A surface made of exposed aromatic rings, short stretches of strand and charged loops poses a mixed chemical problem: a partner has to cover the nonpolar patches while accommodating the polar groups between them. Such a site on a fascin domain-containing protein from Xylariales was the target of a 66-residue minibinder. All structures and outcomes described here were computed, and none was measured.

Target sequence: MDNPWENEDNASIASPDTAAVYTPIHTTEQHVPSRDDPSGARDSVGSAPVPGGTYMIRHQASGNMLSLEQGQLKLRSSPQSGNHWNCIQNHGYFGFIETVSGNFLGRDGNYGFRAEARLHLLREWFIVTRAGDEGYHLQSPHWFSLRWVGIGEDGQTLIDVASIDHAALWKFVEL

Starting binder: QSQEELNKIPAKFLKSMGKKFKKEFAGEGEDESEDEKMKKMEKFAKRQLKNLPPELKQLQQQQQQQ

This is the structural model for those sequences.
Amino acid sequence: MDNPWENEDNASIASPDTAAVYTPIHTTEQHVPSRDDPSGARDSVGSAPVPGGTYMIRHQASGNMLSLEQGQLKLRSSPQSGNHWNCIQNHGYFGFIETVSGNFLGRDGNYGFRAEARLHLLREWFIVTRAGDEGYHLQSPHWFSLRWVGIGEDGQTLIDVASIDHAALWKFVEL
Amino acid sequence: QSQEELNKIPAKFLKSMGKKFKKEFAGEGEDESEDEKMKKMEKFAKRQLKNLPPELKQLQQQQQQQ
Repeated sequence: MDNPWENEDNASIASPDTAAVYTPIHTTEQHVPSRDDPSGARDSVGSAPVPGGTYMIRHQASGNMLSLEQGQLKLRSSPQSGNHWNCIQNHGYFGFIETVSGNFLGRDGNYGFRAEARLHLLREWFIVTRAGDEGYHLQSPHWFSLRWVGIGEDGQTLIDVASIDHAALWKFVEL
Repeated sequence: QSQEELNKIPAKFLKSMGKKFKKEFAGEGEDESEDEKMKKMEKFAKRQLKNLPPELKQLQQQQQQQ
């Protein structure tokens, strides 16, 4: 009785493009800026945020920006303000401070997120993890365990999620 | 030093705090609201930050040199 799960040498699996009535977009997927282009790094997957830098935090799937408007944390397509976040790092944890309010992004204590804290404590701790070439995940402690940041059903609010399969993908756009 | 390797240090610290928190506050929480629990967690975390393990101290120094 051997391991029927061990055949990962599927490199020879020819793609069944034979059914590709959708073709091919022989364009978009490769219009991506060159991989050596410095500006391309910000446009495709971007780099991880660097402490000291200021970023817009873009939700990859929607293109919307994380914004704090009138005390409300939302994803916005055309934010007027509240969408610039200073990046810091303490004790290995990232923190994100909205530049106008001075408030830290953090947990609201009910599986959601808000920006109301003035200090970088447990609720305002984040781990930034690269997700291949798709962007970054954000993780936040919940009861001293890391969970991911996701998007609520309204498409505008942040929620925590227990599975990476539901984690939102983010890009940090340097200003 | 990749960000994934650097992330292991704070993640290990978080797990260690969780074990200590559960041990120190065992038997509490039945009468507590979520807000009371959260305040205890934050106070506990502040206390743990006063006695950082060497790995976190080194990481903090690197970040202050940015």

In the starting model, the binder's first helix ran from the target's Phe94 and Ile127 to Trp143 and Phe144. The second lay against those last two rings and the Leu121–Arg123 loop, and the third met Gln89 through Gly92. This design was the initial lead.

The first variant, N7H, altered an asparagine that lay against the target's Ile127 and hydrogen-bonded to the Val128 backbone. It underperformed the starting design by a wide margin in silico, and no reliable complex emerged. An imidazole probably could not reproduce the compact amide's geometry beside the strand.

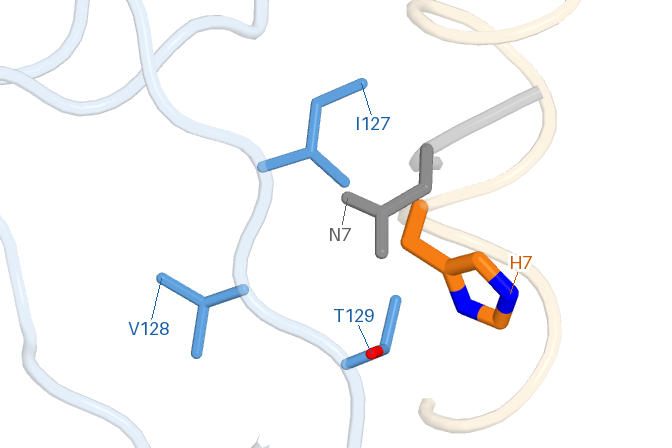
N7H overlaid on the lead's pose near Ile127, Val128 and Thr129, with the old side chain gray, the new one orange and target residues blue. In every panel, a dashed line is a polar contact in that particular model; the discussion ignores those that don't recur across predictions.

L14F changed a leucine nestled among the target's Pro141, Phe144, Ser145 and Leu146. This variant fell far below the lead in silico and could not be placed with confidence. Both side chains are hydrophobic, so the likely difficulty was the larger, flat ring.

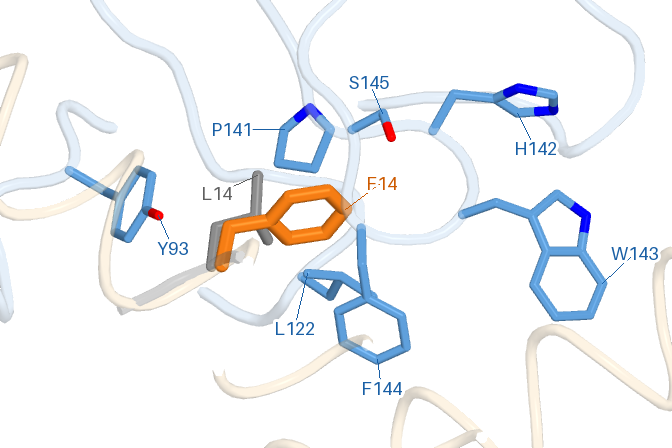
L14F overlaid on the lead's pose, with target Pro141, Trp143, Phe144 and Ser145.

E32L replaced a loop glutamate that had no consistent contact with the target. The variant outperformed the starting design in silico and became the current lead. The binder shifted, bringing Leu32, Phe21 and Lys37 against the target's Trp5, while binder Glu4 hydrogen-bonded to the target's Arg130 backbone. A nonpolar side chain plausibly helped recruit the indole into the interface.

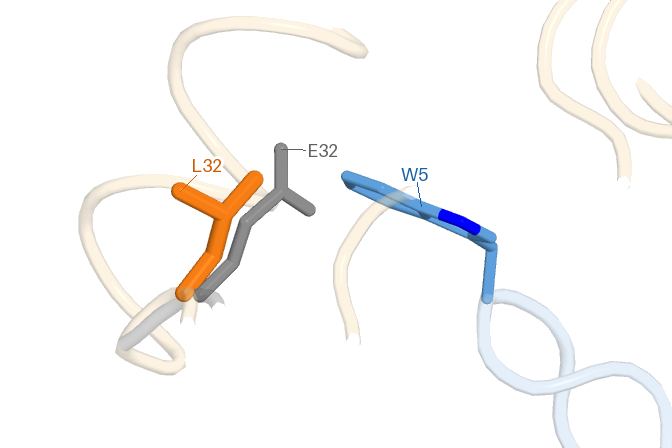
E32L beside target Trp5, with the old binder superposed on the new pose.

In D35E+A45S, the original Asp35 had formed a salt bridge with the target's Arg123, and Ala45 had grazed its Leu122 and Phe144. The pair heavily underperformed the current lead in silico, leaving the binding mode uncertain. A hydroxyl may have been costly in nonpolar surroundings, or the longer acid may have fitted poorly; the two effects could not be separated.

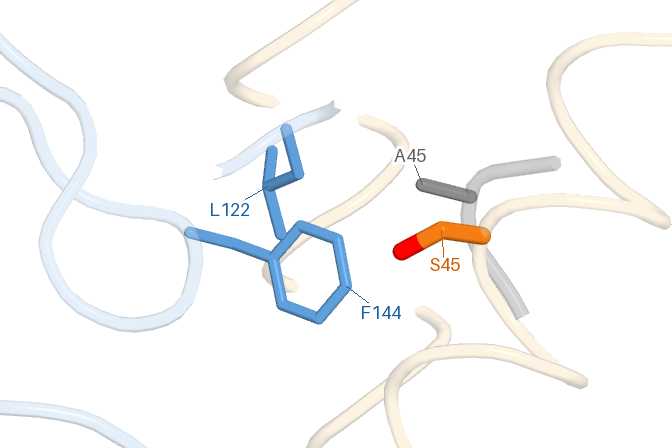
A45S overlaid on the lead's pose, between target Leu122 and Phe144.

F21Y+E42Q involved a ring resting on the target's Trp5 and Phe144, and a glutamate paired with its Arg123, though close to the like-charged Glu124. In silico, the variant underperformed badly. In a shifted pose, Tyr21 kept Phe144 but left Trp5, as did the binder's Leu32 and Lys40, and Gln42 only brushed Arg123. Either the added hydroxyl or the missing charge could have been responsible.

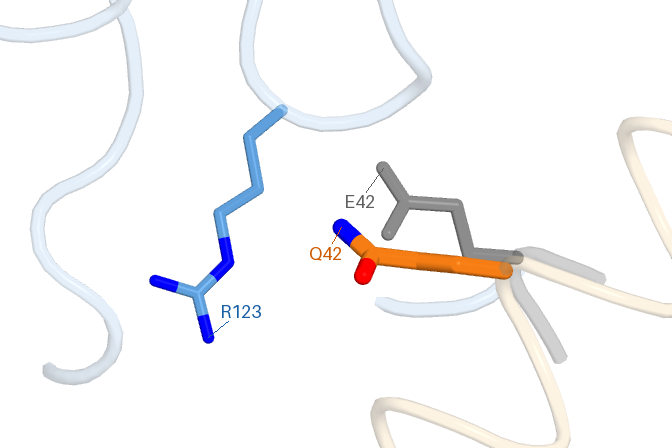
E42Q near target Arg123, with the old binder superposed on the new pose.

E42R reversed the charge of that same Arg123 partner. It greatly underperformed the current lead in silico and yielded no credible pose. Any attraction to the target's Glu124 apparently failed to offset trading a salt bridge for two neighboring positive charges.

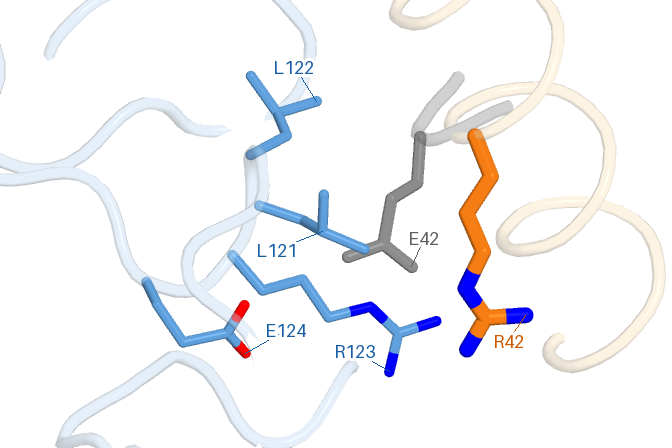
E42R overlaid on the lead's pose, with target Leu121 through Glu124.

D35L removed the other acid paired with the target's Arg123. This variant outperformed the lead in silico and replaced it, with E32L retained. Leu35 made no lasting target contact; binder Met38 reached the target's Gly109, and binder Gln63 lost a hydrogen bond to the Gly92 backbone. These contacts did not explain the gain, although leucine's greater helix propensity may have steadied the second helix.

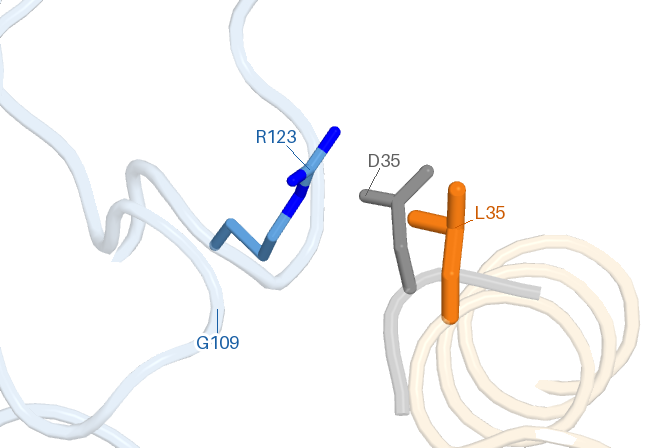
D35L, with target Gly109 and Arg123.

P10S changed a proline that sat against the target's Gly92, Tyr93 and Ile127 and hydrogen-bonded to Tyr93 through its backbone. The mutation underperformed severely in silico, with no dependable placement of the binder. Losing the ring's nonpolar surface and rigidity may have been too costly in this background.

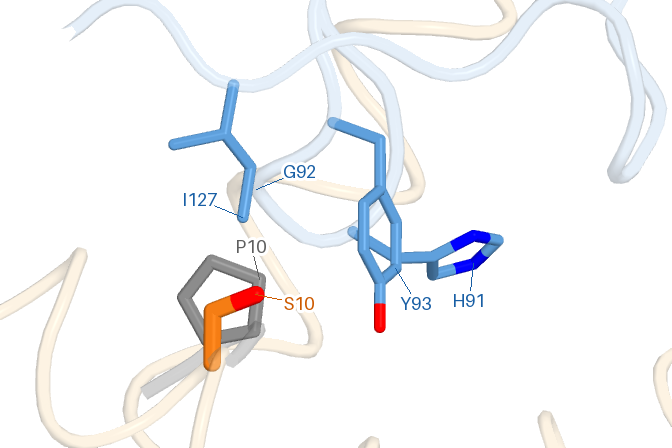
P10S overlaid on the lead's pose, near target Gly92, Tyr93 and Ile127.

P10S+M41A combined that mutation with the shortening of a methionine lying on the target's Trp143 and Phe144. Together they outperformed the current lead in silico, and both were carried forward. Ser10 kept the Tyr93 contacts and hydrogen-bonded to the Gly92 backbone, while Ala41 still touched both rings. The binder's Leu32 left Trp5, and its Met38 left Gly109. Since P10S alone had fared poorly, M41A made the difference between these variants, perhaps by letting the helices settle where serine could bond. Whether M41A would have helped alone remained untested.

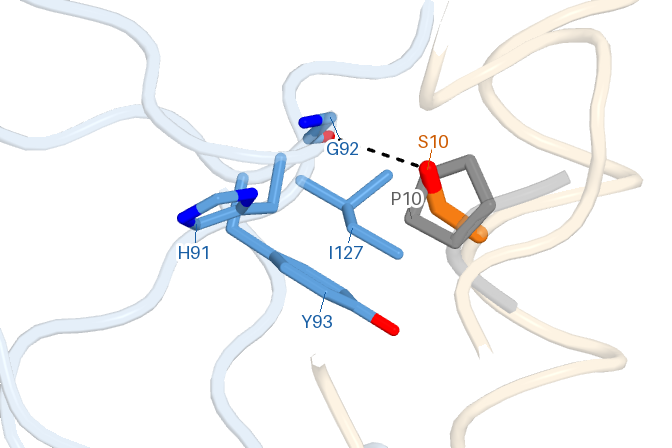
P10S, with target His91, Gly92, Tyr93 and Ile127.

L52M altered a loop leucine in contact with the target's His91. It underperformed the new lead by a large margin in silico, and the complex became ill-defined. A flexible, unbranched chain may have covered the imidazole less well than leucine.

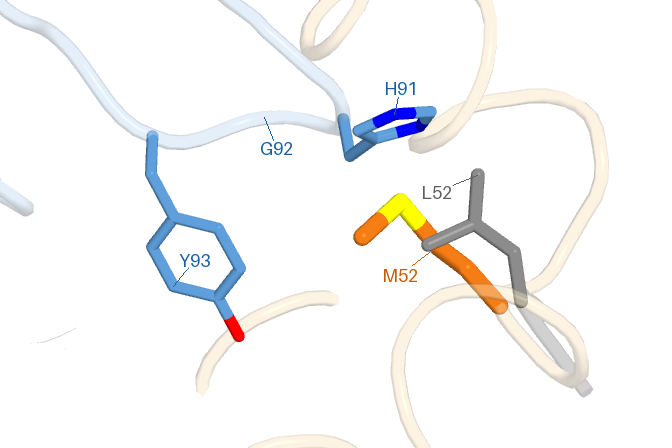
L52M overlaid on the lead's pose, with target His91, Gly92 and Tyr93.

K19E reversed a charge on the first helix, at a position without a regular target partner. The variant roughly matched the current lead in silico and was not adopted. Glu19 came near the target's Asp9, but any repulsion seemed to matter little at this peripheral position.

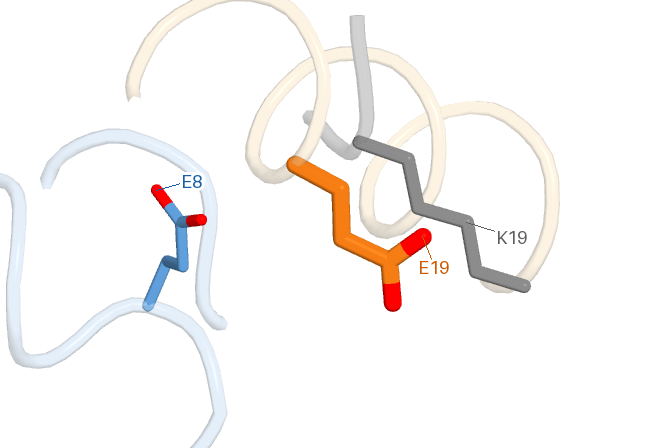
K19E, with target Glu8.

F21Q substituted an amide for the ring that now touched the target's Pro4, Trp5 and Phe144. The result in silico was marked underperformance, without a trustworthy pose. Glutamine presumably lacked the broad nonpolar face needed to join the target's N-terminal segment to Phe144.

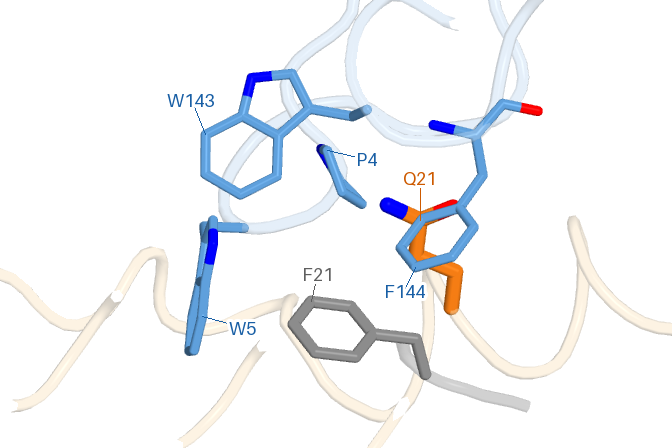
F21Q overlaid on the lead's pose, among target Pro4, Trp5, Trp143 and Phe144.

A41E put an acid in place of the methyl group facing the target's Trp143 and Phe144. It underperformed the current lead in silico. Glu41 touched both rings and Leu122 and hydrogen-bonded to the Trp143 backbone, but the binder moved: its Phe21 and Lys37 lost Trp5, and its Leu14 exchanged Phe144 for Tyr93. The new contacts apparently did not repay the displacement.

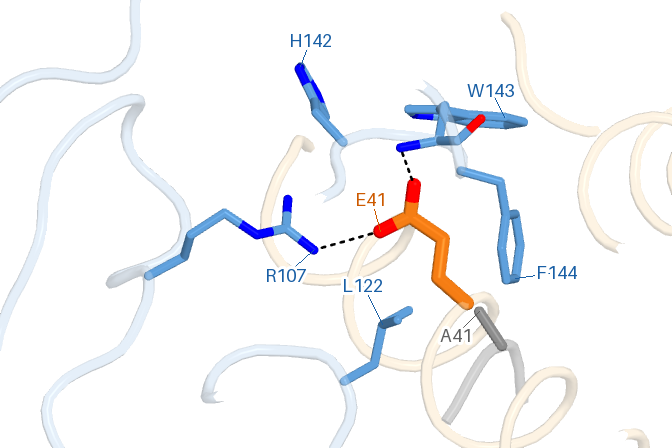
A41E, with target Leu122, His142, Trp143 and Phe144.

A41L gave the same alanine, next to the same rings, a larger hydrocarbon side chain. This variant underperformed drastically in silico, and its position on the target was unresolved. Space seemed limited, at least alongside Ser10: the unbranched methionine and glutamate could perhaps bend aside where leucine could not.

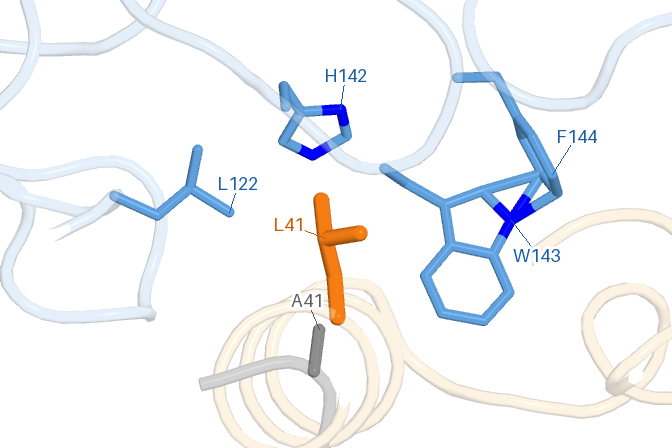
A41L, with target Leu122, His142, Trp143 and Phe144.

Q60Y changed a third-helix glutamine that contacted the target's Asn90 and His91 and hydrogen-bonded to the His91 backbone. In silico it underperformed the current lead. Tyr60 retained only the packing against His91, and binder Gln63 lost its hydrogen bond to the target's Gln89. This polar edge appeared better served by an amide.

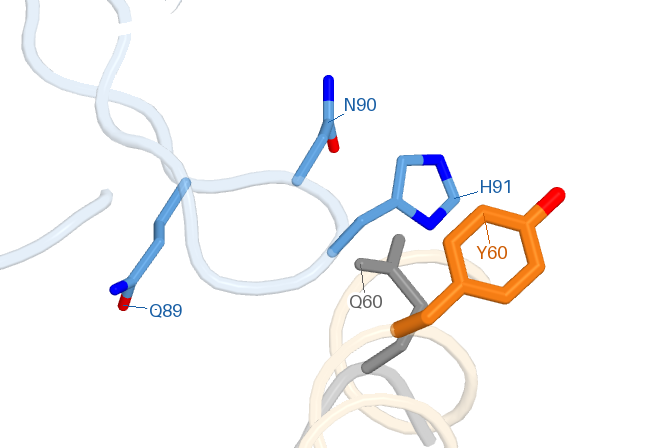
Q60Y, with target Gln89, Asn90 and His91.

Q3T+E42A shortened a glutamine lying on the target's Phe94, along with the glutamate that touched its Leu121 and paired with Arg123. The combination strongly underperformed in silico and gave no convincing complex. Loss of the salt bridge would fit the other variants at position 42, but threonine's shorter reach could also have contributed.

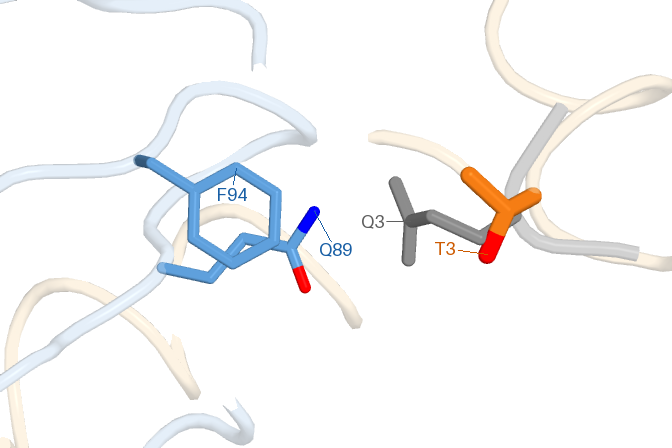
Q3T overlaid on the lead's pose, near target Gln89 and Phe94.

The best design overall was therefore P10S+E32L+D35L+M41A, which far outperformed the starting binder in silico and had a confidently predicted interface.

Final binder: QSQEELNKISAKFLKSMGKKFKKEFAGEGEDLSELEKMKKAEKFAKRQLKNLPPELKQLQQQQQQQ

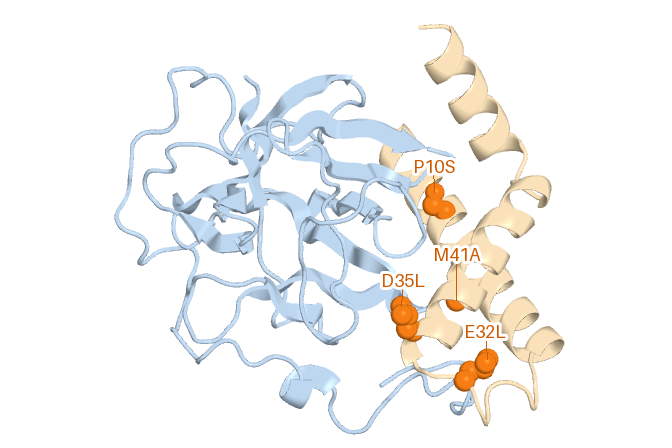
The whole final complex, with the target pale blue, the binder pale orange and side chains that differ from the start as orange spheres.

For this target, the predictions favored a closely fitted nonpolar core. The binder's Leu14, Met17, Phe21 and Ala41 gathered around the target's Phe144, with Phe21 and Lys37 extending the interface to Trp5, and Leu49, Leu52 and Leu56 covering His91. The preferred side chains were leucine at 14 and 52, phenylalanine at 21, and alanine at 41 together with serine at 10. Leucine was also favored over the acids at 32 and 35, although neither leucine had a steady target contact in the final model.

Around that core, the predictions favored amides at binder positions 7 and 60 and serine at 10, all hydrogen-bonding to target backbone, and glutamate at 42 facing the target's Arg123. They argued against extra bulk at 14 or 41, rings in place of those amides, a polar replacement at 21, loss of the negative charge at 42, and serine at 10 while methionine remained at 41.